The target was the bacterial urease accessory protein UreE.

Target sequence: MVIFDHRLETVPDATTWDLPLTAEERGRTRYRFDKPGFPSLFIQLPRGSFLRPGDCLGSPTGETITILAADEPLLHLTSGDRLILLKAAYHLGNRHVPLEVNLDYLRLAPDPVLADMLRGLGVRVAEITAPFFPERGAFHSH

Starting minibinder sequence: DKEEEYKMEVLRLASRLRYLERKMKAVGYDKDPALMKEFQKVDAEYEAVAEKYVKVLEEEDARERQ

Structure prediction before any mutation:
């Protein structure tokens, strides 16, 4: 068991491990990770903490870890008409769907019902595997 | 209460393990079998207490998340 209980003030040249975490996993502040190729890892940070890719954590036993964004299944949304993407983002926001927003595409977690709705709006929907960076809410930006 | 007791023991044992590891590196891992045996003993104690501590933390997190 390795317990990571603090952020590193000085970023080391290399850490003991790199830990790929999904977007959902990066929001967990007291959580056990049993990943292949790792001993049992436990992250213990203050409530409301959020892990960003590149964050480094330390342990009382001297191990260090770098947080990475894991590849995960996603819907990748595109359109030749940017207004269609803007309308898609609006409708997904109304449904409180975690959404990655970029100029030329949107991304969200797989959902067959939402995929059908998006196709009905004229959105091209593709299944991909990639890192996920959903928008943080305005309250969390503070 | 049990959370704080386990936490303090984890920290104590972790400090002991770091000390023993530094000594083994300075001496050479093959040069002092008694030092290696002490490290292994303290490591077993650490693993047992660390598991208890993590279980308490997991139980508290589960209650907070409902």
């Amino acid at each position: 068991m390795v317990i990571f209980d603090h952020r590193l003030e000085t970023v080391p040249d290399a850490t003991t491990w790199d830990l790929p975490l999904t977007a959902e996993e990066r929001g967990r502040t007291r959580y056990r990770f049993d990943k292949p190729g790792f001993p049992s890892l436990f992250i213990q940070l203050p409530r409301g903490s959020f892990l960003r890719p590149g964050d480094c954590l330390g342990s009382p036993t001297g191990e260090t870890i770098t947080i990475l964004a894991a590849d995960e299944p996603l819907l990748h949304l595109t359109s030749g008409d940017r207004l269609i993407l803007l309308k898609a983002a609006y409708h997904l926001g109304n449904r409180h769907v975690p959404l990655e927003v970029n100029l030329d595409y949107l991304r969200l977690a797989p959902d067959p019902v939402l995929a059908d709705m998006l196709r009905g709006l004229g959105v091209r929907v593709a299944e991909i595997t990639a890192p996920f960076f959903p928008e943080r809410g305005a309250f969390h930006s503070h | 209460d049990k959370e704080e007791e386990y936490k303090m023991e984890v920290l104590r044992l972790a400090s002991r393990l770091r000390y023993l590891e530094r000594k083994m590196k300075a001496v050479g891992y093959d040069k002092d079998p008694a030092l290696m045996k002490e490290f292994q003993k303290v490591d077993a104690e650490y693993e047992a207490v660390a598991e208890k501590y993590v279980k308490v933390l997991e139980e508290e997190d589960a209650r907070e998340r409902q």

All structures and outcomes here were computed, with no binding experiment behind them.

The first variant carried two mutations in the binder's second helix, Y to L at position 53 and V to W at position 54. Y53 had rested against the target's I3, and V54 against its M1, I3 and F42. This variant scored far below the starting sequence, which remained the working design. No reliable binding pose emerged. Tryptophan may have been too bulky for the valine's place, though its effect could not be separated from the leucine's.

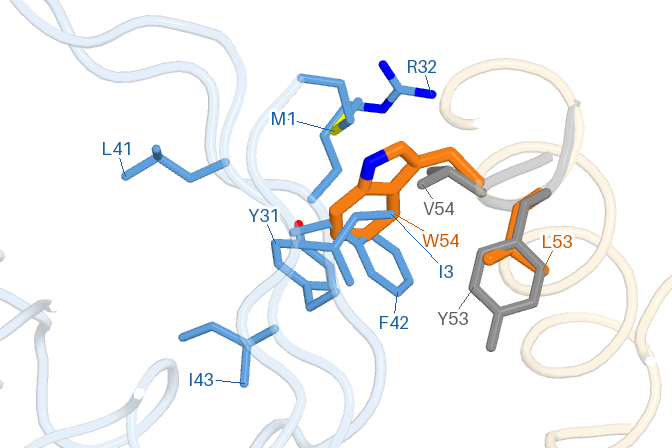
V to W at position 54 and Y to L at position 53, overlaid on the earlier pose, with old side chains gray, new ones orange and target residues, including M1, I3 and F42, blue. Throughout, dashed lines are the polar contacts of just the one model drawn; the text goes by what most predictions agree on, which may be fewer bonds.

Next came R to Y at position 18 and E to R at position 64. R18 had hydrogen-bonded to the backbone of target P60 and touched T61, while E64 had formed a salt bridge with target R47. The pair was predicted to diminish binding sharply, and the binder could not be placed with confidence. Plausibly, an arginine facing R47 turned attraction into repulsion, and tyrosine could not reproduce the backbone bond.

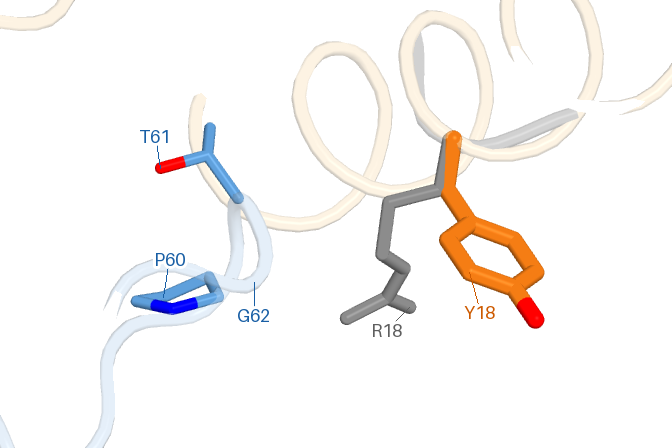
R to Y at position 18, laid onto the earlier pose beside target P60, T61 and G62.

The third variant combined K to Y at position 7, in the first helix, with Y to H at position 53. K7 had made no lasting contact, and Y53 had leaned on target I3. It scored far above the starting sequence and became the working design. Y7 now lay against target D5 and hydrogen-bonded to it, while H53 hydrogen-bonded to target Q44. Giving each helix a polar anchor on the target's strands probably helped, but neither mutation was tested alone.

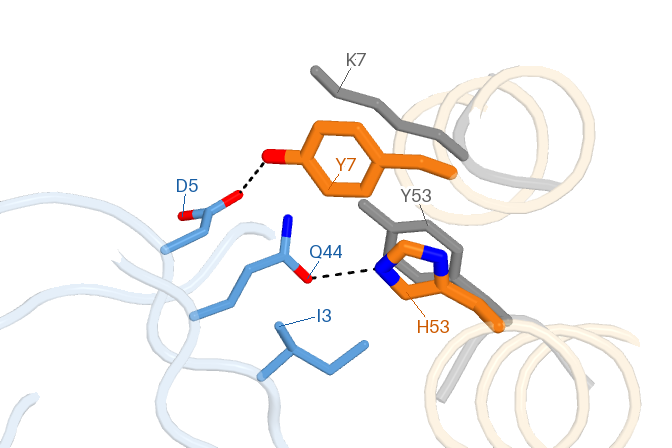
Y to H at position 53 and K to Y at position 7, with target I3, D5 and Q44.

On that background came Y to F at position 7, Y to F at position 29 and L to D at position 57. Y7 had bonded to target D5, the loop residue Y29 had no stable partner, and L57 had nestled against target R30, F42 and Q44. The variant fell far below the working design and lacked a dependable pose. Likely costs were the loss of Y7's hydroxyl and the placement of a charge against the target's F42 ring.

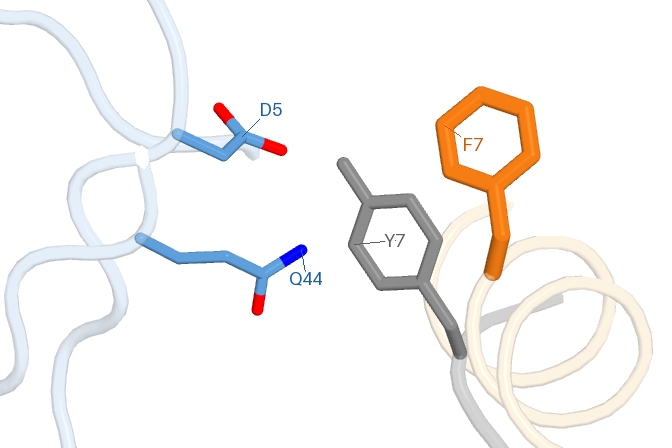
Y to F at position 7, superimposed on the earlier pose near target D5 and Q44.

Another variant changed V to F at position 10, A to V at position 50 and R to Q at position 65. V10 had only grazed target I3, A50 had touched target M1, and R65 had sat near the similarly charged target R28. Together they were predicted to diminish binding greatly. F10 reached the target's I3 and P60, V50 met its M1 and I3, and Q65 had no regular contact. Binder E3 gained a salt bridge to target R30, but V54 lost its hold on target I3, suggesting that the larger side chains disturbed the existing fit.

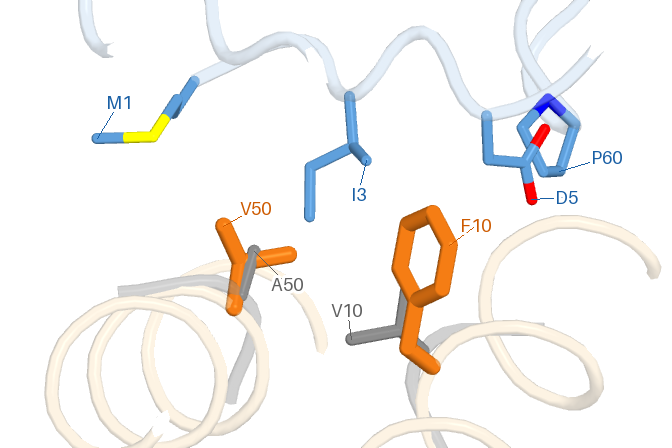
A to V at position 50 and V to F at position 10, with target M1, I3, D5 and P60.

The sixth variant paired L to F at position 57 with E to Q at position 58. L57 had contacted target R30, F42 and Q44, and E58 had made a salt bridge with target R32. It scored far below the working design. Without a trustworthy pose, there were no new contacts to explain why. Removing a negative charge near the target's arginines was one possible cause.

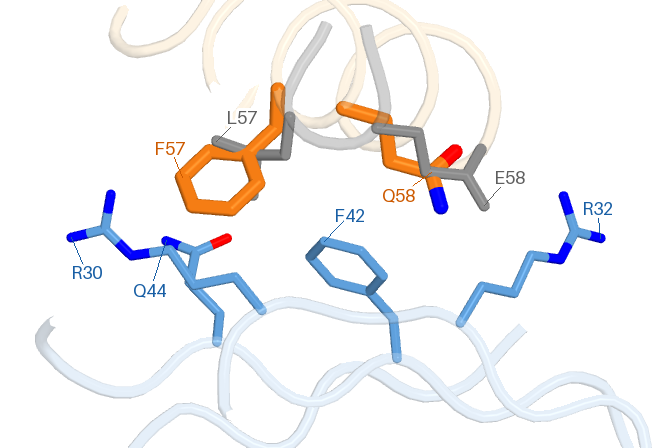
L to F at position 57 and E to Q at position 58, with target R30, R32, F42 and Q44.

L to F at position 57 then appeared with E to A at position 3 and K to A at position 37. L57 had occupied the target's R30, F42 and Q44 patch, while E3 and K37 had no persistent contacts. This combination was predicted to boost binding, and all three mutations entered the working design. F57 kept the leucine's partners, and neither alanine engaged the target. Binder E58 gained packing on target F42, and binder D61 gained packing and a salt bridge with target R30. Meanwhile E58 lost its bridge to target R32, and binder Y46 its bond to target M1. The aromatic ring may have filled the patch better, although the alanines could also have helped by favoring a helix.

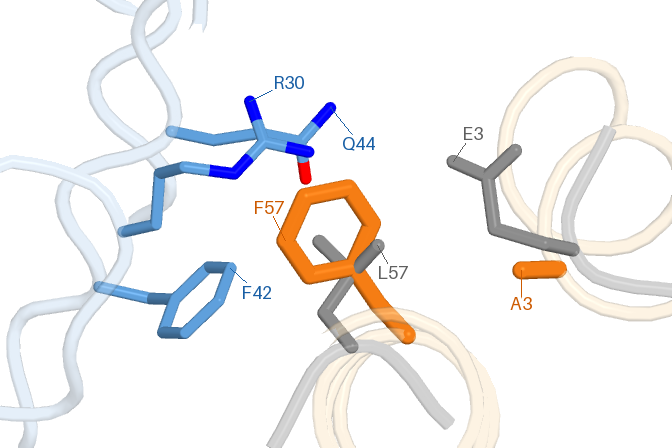
L to F at position 57 and E to A at position 3, with target R30, F42 and Q44.

The eighth variant introduced L to R at position 11, E to P at position 47 and E to K at position 51. L11 had lain on target P60, E47 had hydrogen-bonded to the backbone of target M1, and E51 had paired with target R32. It landed far below the working design. R11 kept the P60 contact and added a salt bridge to target D5, but P47 lost its partner and K51 merely brushed M1. The new bridge was probably outweighed by a proline within a helix, a charge reversal near R32, or both.

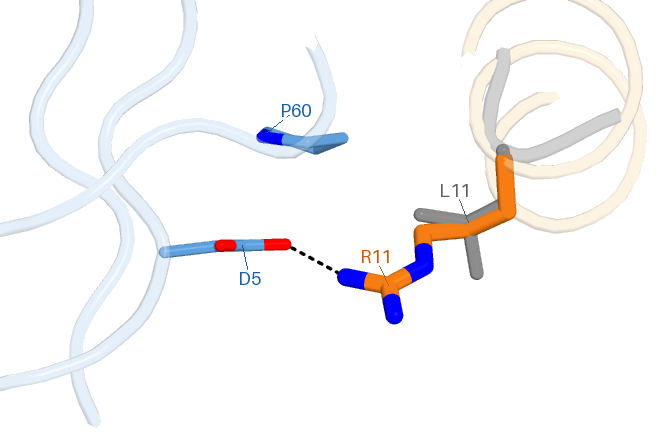
L to R at position 11, with target D5 and P60.

Then came R to F at position 18, E to M at position 51 and V to I at position 54. R18 had touched target T61, E51 had bridged to target R32, and V54 had sat among target M1, I3 and F42. The mutations were predicted to diminish binding severely, leaving no convincing pose. Methionine could not form the salt bridge, and even isoleucine may have crowded position 54, but the individual costs were unresolved.

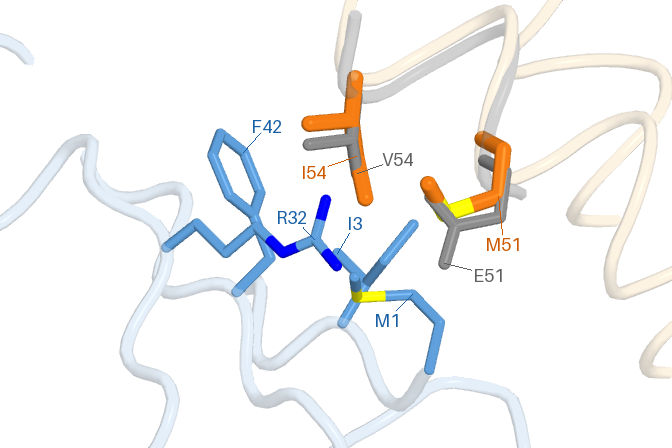
V to I at position 54 and E to M at position 51, with target M1, I3, R32 and F42.

The tenth variant changed A to V at position 14, E to I at position 58 and E to K at position 64. A14 had fitted against target P60 and T61, E58 had touched target F42, and E64 had paired with target R47. It scored far below the working design, and its placement was uncertain. Position 64 had again turned positive, which probably repelled R47. Valine may also have been too large beside the target's loop, and position 58 had lost its charge.

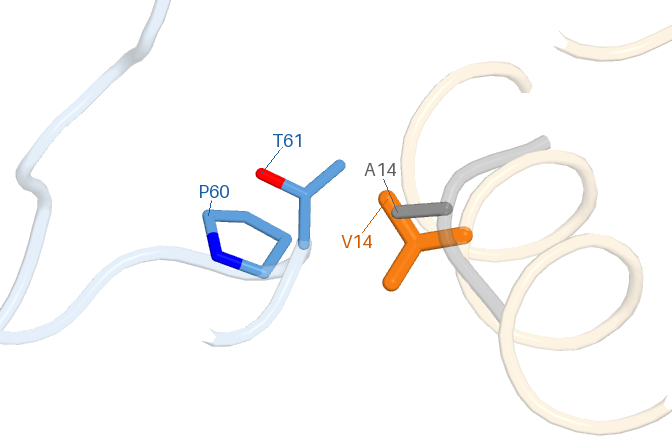
A to V at position 14, overlaid on the earlier pose beside target P60 and T61.

M to A at position 8 was tried with E to Q at position 58. M8 had no consistent target contact, while E58 had rested on target F42. Predicted binding was greatly diminished. Yet Q58 still touched F42, A8 remained unengaged, and binder Y7 gained a contact with target I3, so the contacts did not explain the drop. Both variants with Q58 had fared poorly, hinting that negative charge there mattered even without a salt bridge, though neither isolated the mutation.

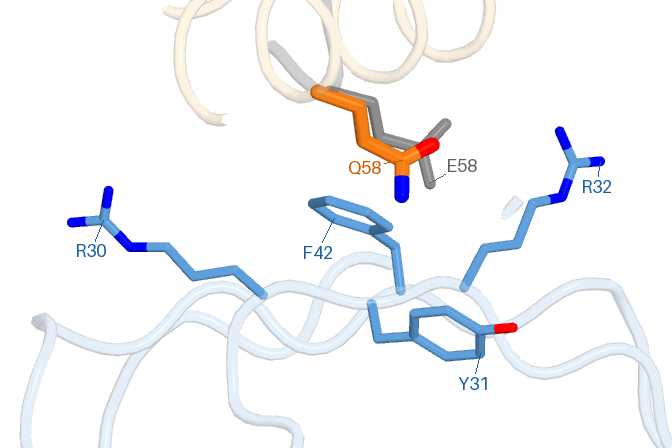
E to Q at position 58, with target R30, Y31, R32 and F42.

The twelfth variant carried D to G at position 30, in the binder's loop, and D to H at position 43, in its second helix. Neither aspartate had a steady partner on the target. It scored about level with the working design, which was retained. The new residues made no lasting contacts either, so these positions presumably had little influence on the interface.

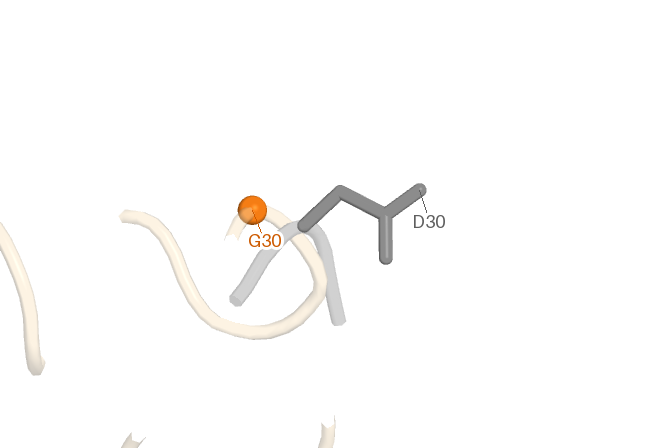
D to G at position 30 of the binder, with no target residue near enough to draw.

F to Y at position 39 and A to V at position 48 followed, at two second-helix sites that had not engaged the target. Predicted binding was essentially unchanged, and the mutations were not carried forward. Neither Y39 nor V48 found a target partner. An added hydroxyl and a little more bulk were apparently tolerated away from the contact surface.

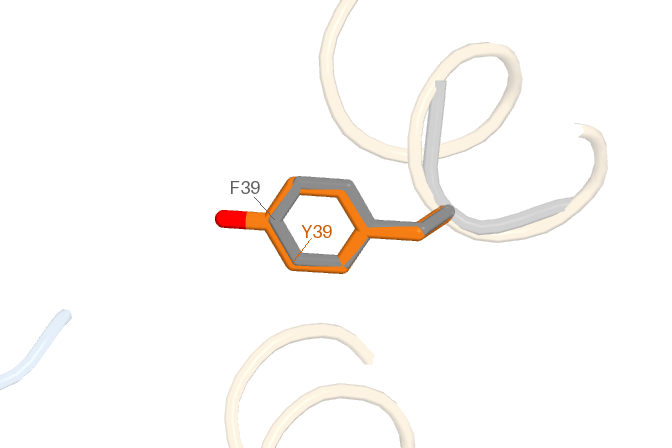
F to Y at position 39, with no target residue within drawing range.

The next variant brought A to L at position 50, E to K at position 51 and V to D at position 54. A50 had touched target M1, E51 had paired with target R32, and V54 had contacted target M1, I3 and F42. It scored far below the working design and gave no credible pose. Each mutation offered a possible reason: leucine could crowd M1, lysine could repel R32, and aspartate would bury a charge among nonpolar side chains.

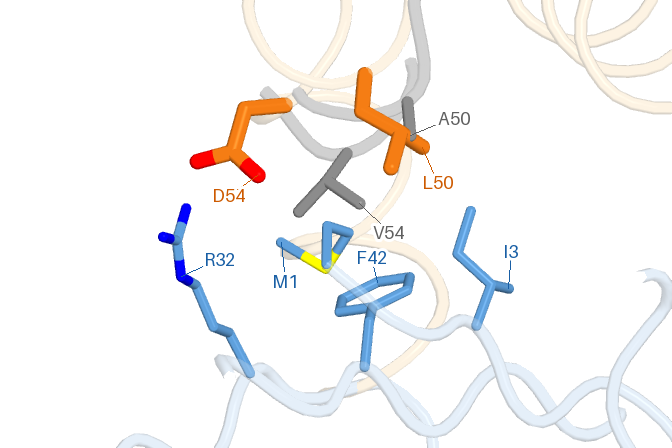
V to D at position 54 and A to L at position 50, laid onto the earlier pose with target M1, I3, R32 and F42.

Y to N at position 7 was then combined with E to Q at position 51. Y7 had both packed against and hydrogen-bonded to target D5, and E51 had bridged to target R32. These mutations were predicted to diminish binding strongly, and the modelled complex was unreliable. Although both amides could form hydrogen bonds, asparagine lacked tyrosine's reach and ring, and glutamine lacked glutamate's charge. Either shortfall might have mattered.

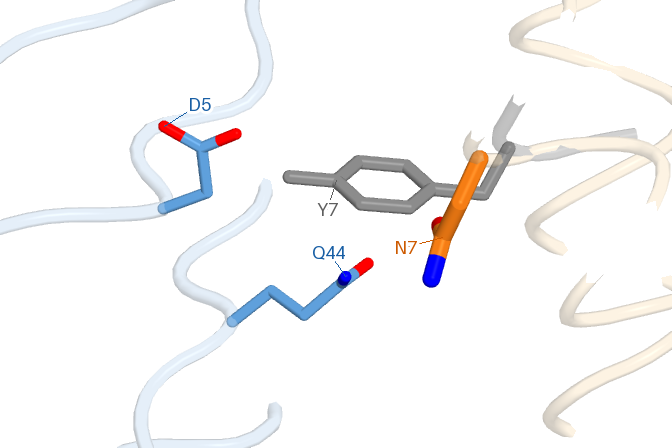
Y to N at position 7, superimposed on the earlier pose near target D5 and Q44.

Another pair was R to N at position 18 and E to D at position 47. R18 had lain against target T61, and E47 had bonded to the backbone of target M1. The variant came in far below the working design, with no well-defined pose. Both replacements were shorter, and aspartate preserved the charge, so lost reach was a reasonable explanation. Their weaker preference for helices was another.

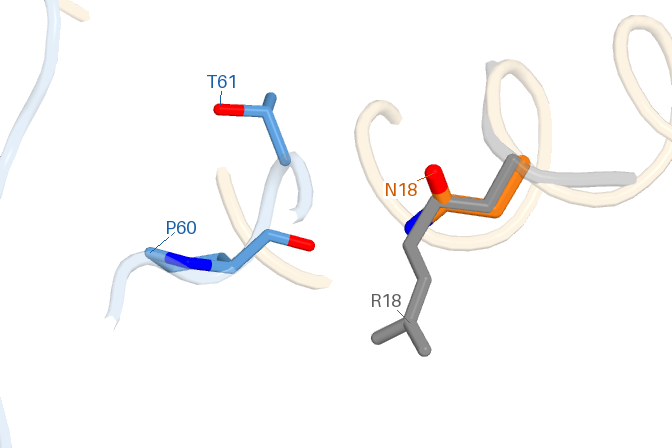
R to N at position 18, overlaid on the earlier pose beside target P60 and T61.

The seventeenth variant changed Y to F at position 7, A to E at position 50 and E to M at position 51. The old residues had contacted the target's D5, M1 and R32, respectively. It scored far below the working design and could not be positioned reliably. It gave up a hydrogen-bonding hydroxyl and a salt-bridging acid while putting a larger, charged residue beside M1, any of which could have contributed.

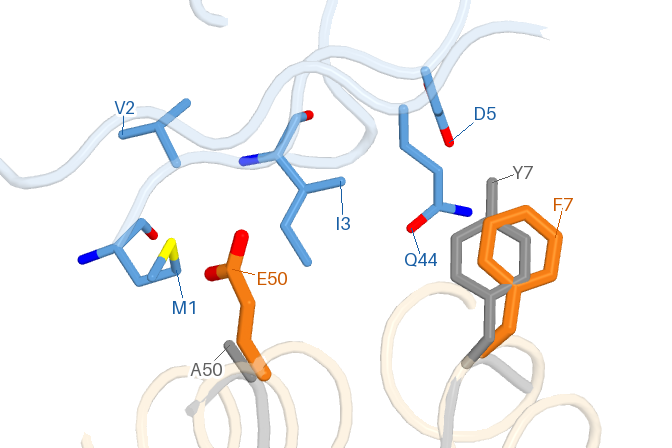
Y to F at position 7 and A to E at position 50, laid onto the earlier pose with target M1, I3, D5 and Q44.

The best design overall was therefore the seventh variant, which scored far above the start and had a confidently predicted interface. It carried E to A at position 3, K to Y at position 7, K to A at position 37, Y to H at position 53 and L to F at position 57.

Final sequence: DKAEEYYMEVLRLASRLRYLERKMKAVGYDKDPALMAEFQKVDAEYEAVAEKHVKVFEEEDARERQ

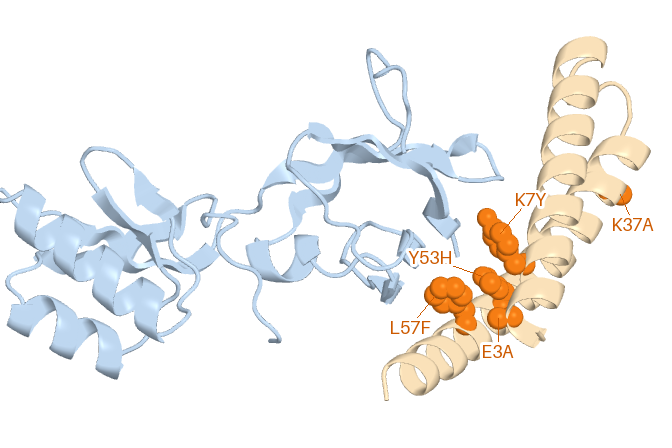
The whole final complex, with the target pale blue, the binder pale orange and the side chains that differ from the start as orange spheres.

Against this target, the predictions favored a compact nonpolar center, with binder V10, A50 and V54 covering the target's M1, I3 and F42, and an aromatic F57 lying on its R30, F42 and Q44. Around that center they favored hydrogen bonds from tyrosine at position 7 to target D5, histidine at 53 to target Q44, and glutamate at 47 to the backbone of target M1. The target's P60 and T61 loop was met by binder L11, a small A14, a long R18 and Y46. Acidic side chains at binder positions 51, 58, 61 and 64 suited the region bearing target R30, R32 and R47.

The predictions disfavored variants that added bulk at binder positions 10, 14, 50 or 54, put acids at 50, 54 or 57, removed the acids at 51, 58 or 64, or replaced Y7, R18 or E47. The mutations tried at positions 30, 39, 43 and 48 made little difference. Because mutations always came in groups, each preference at a single position remained an inference.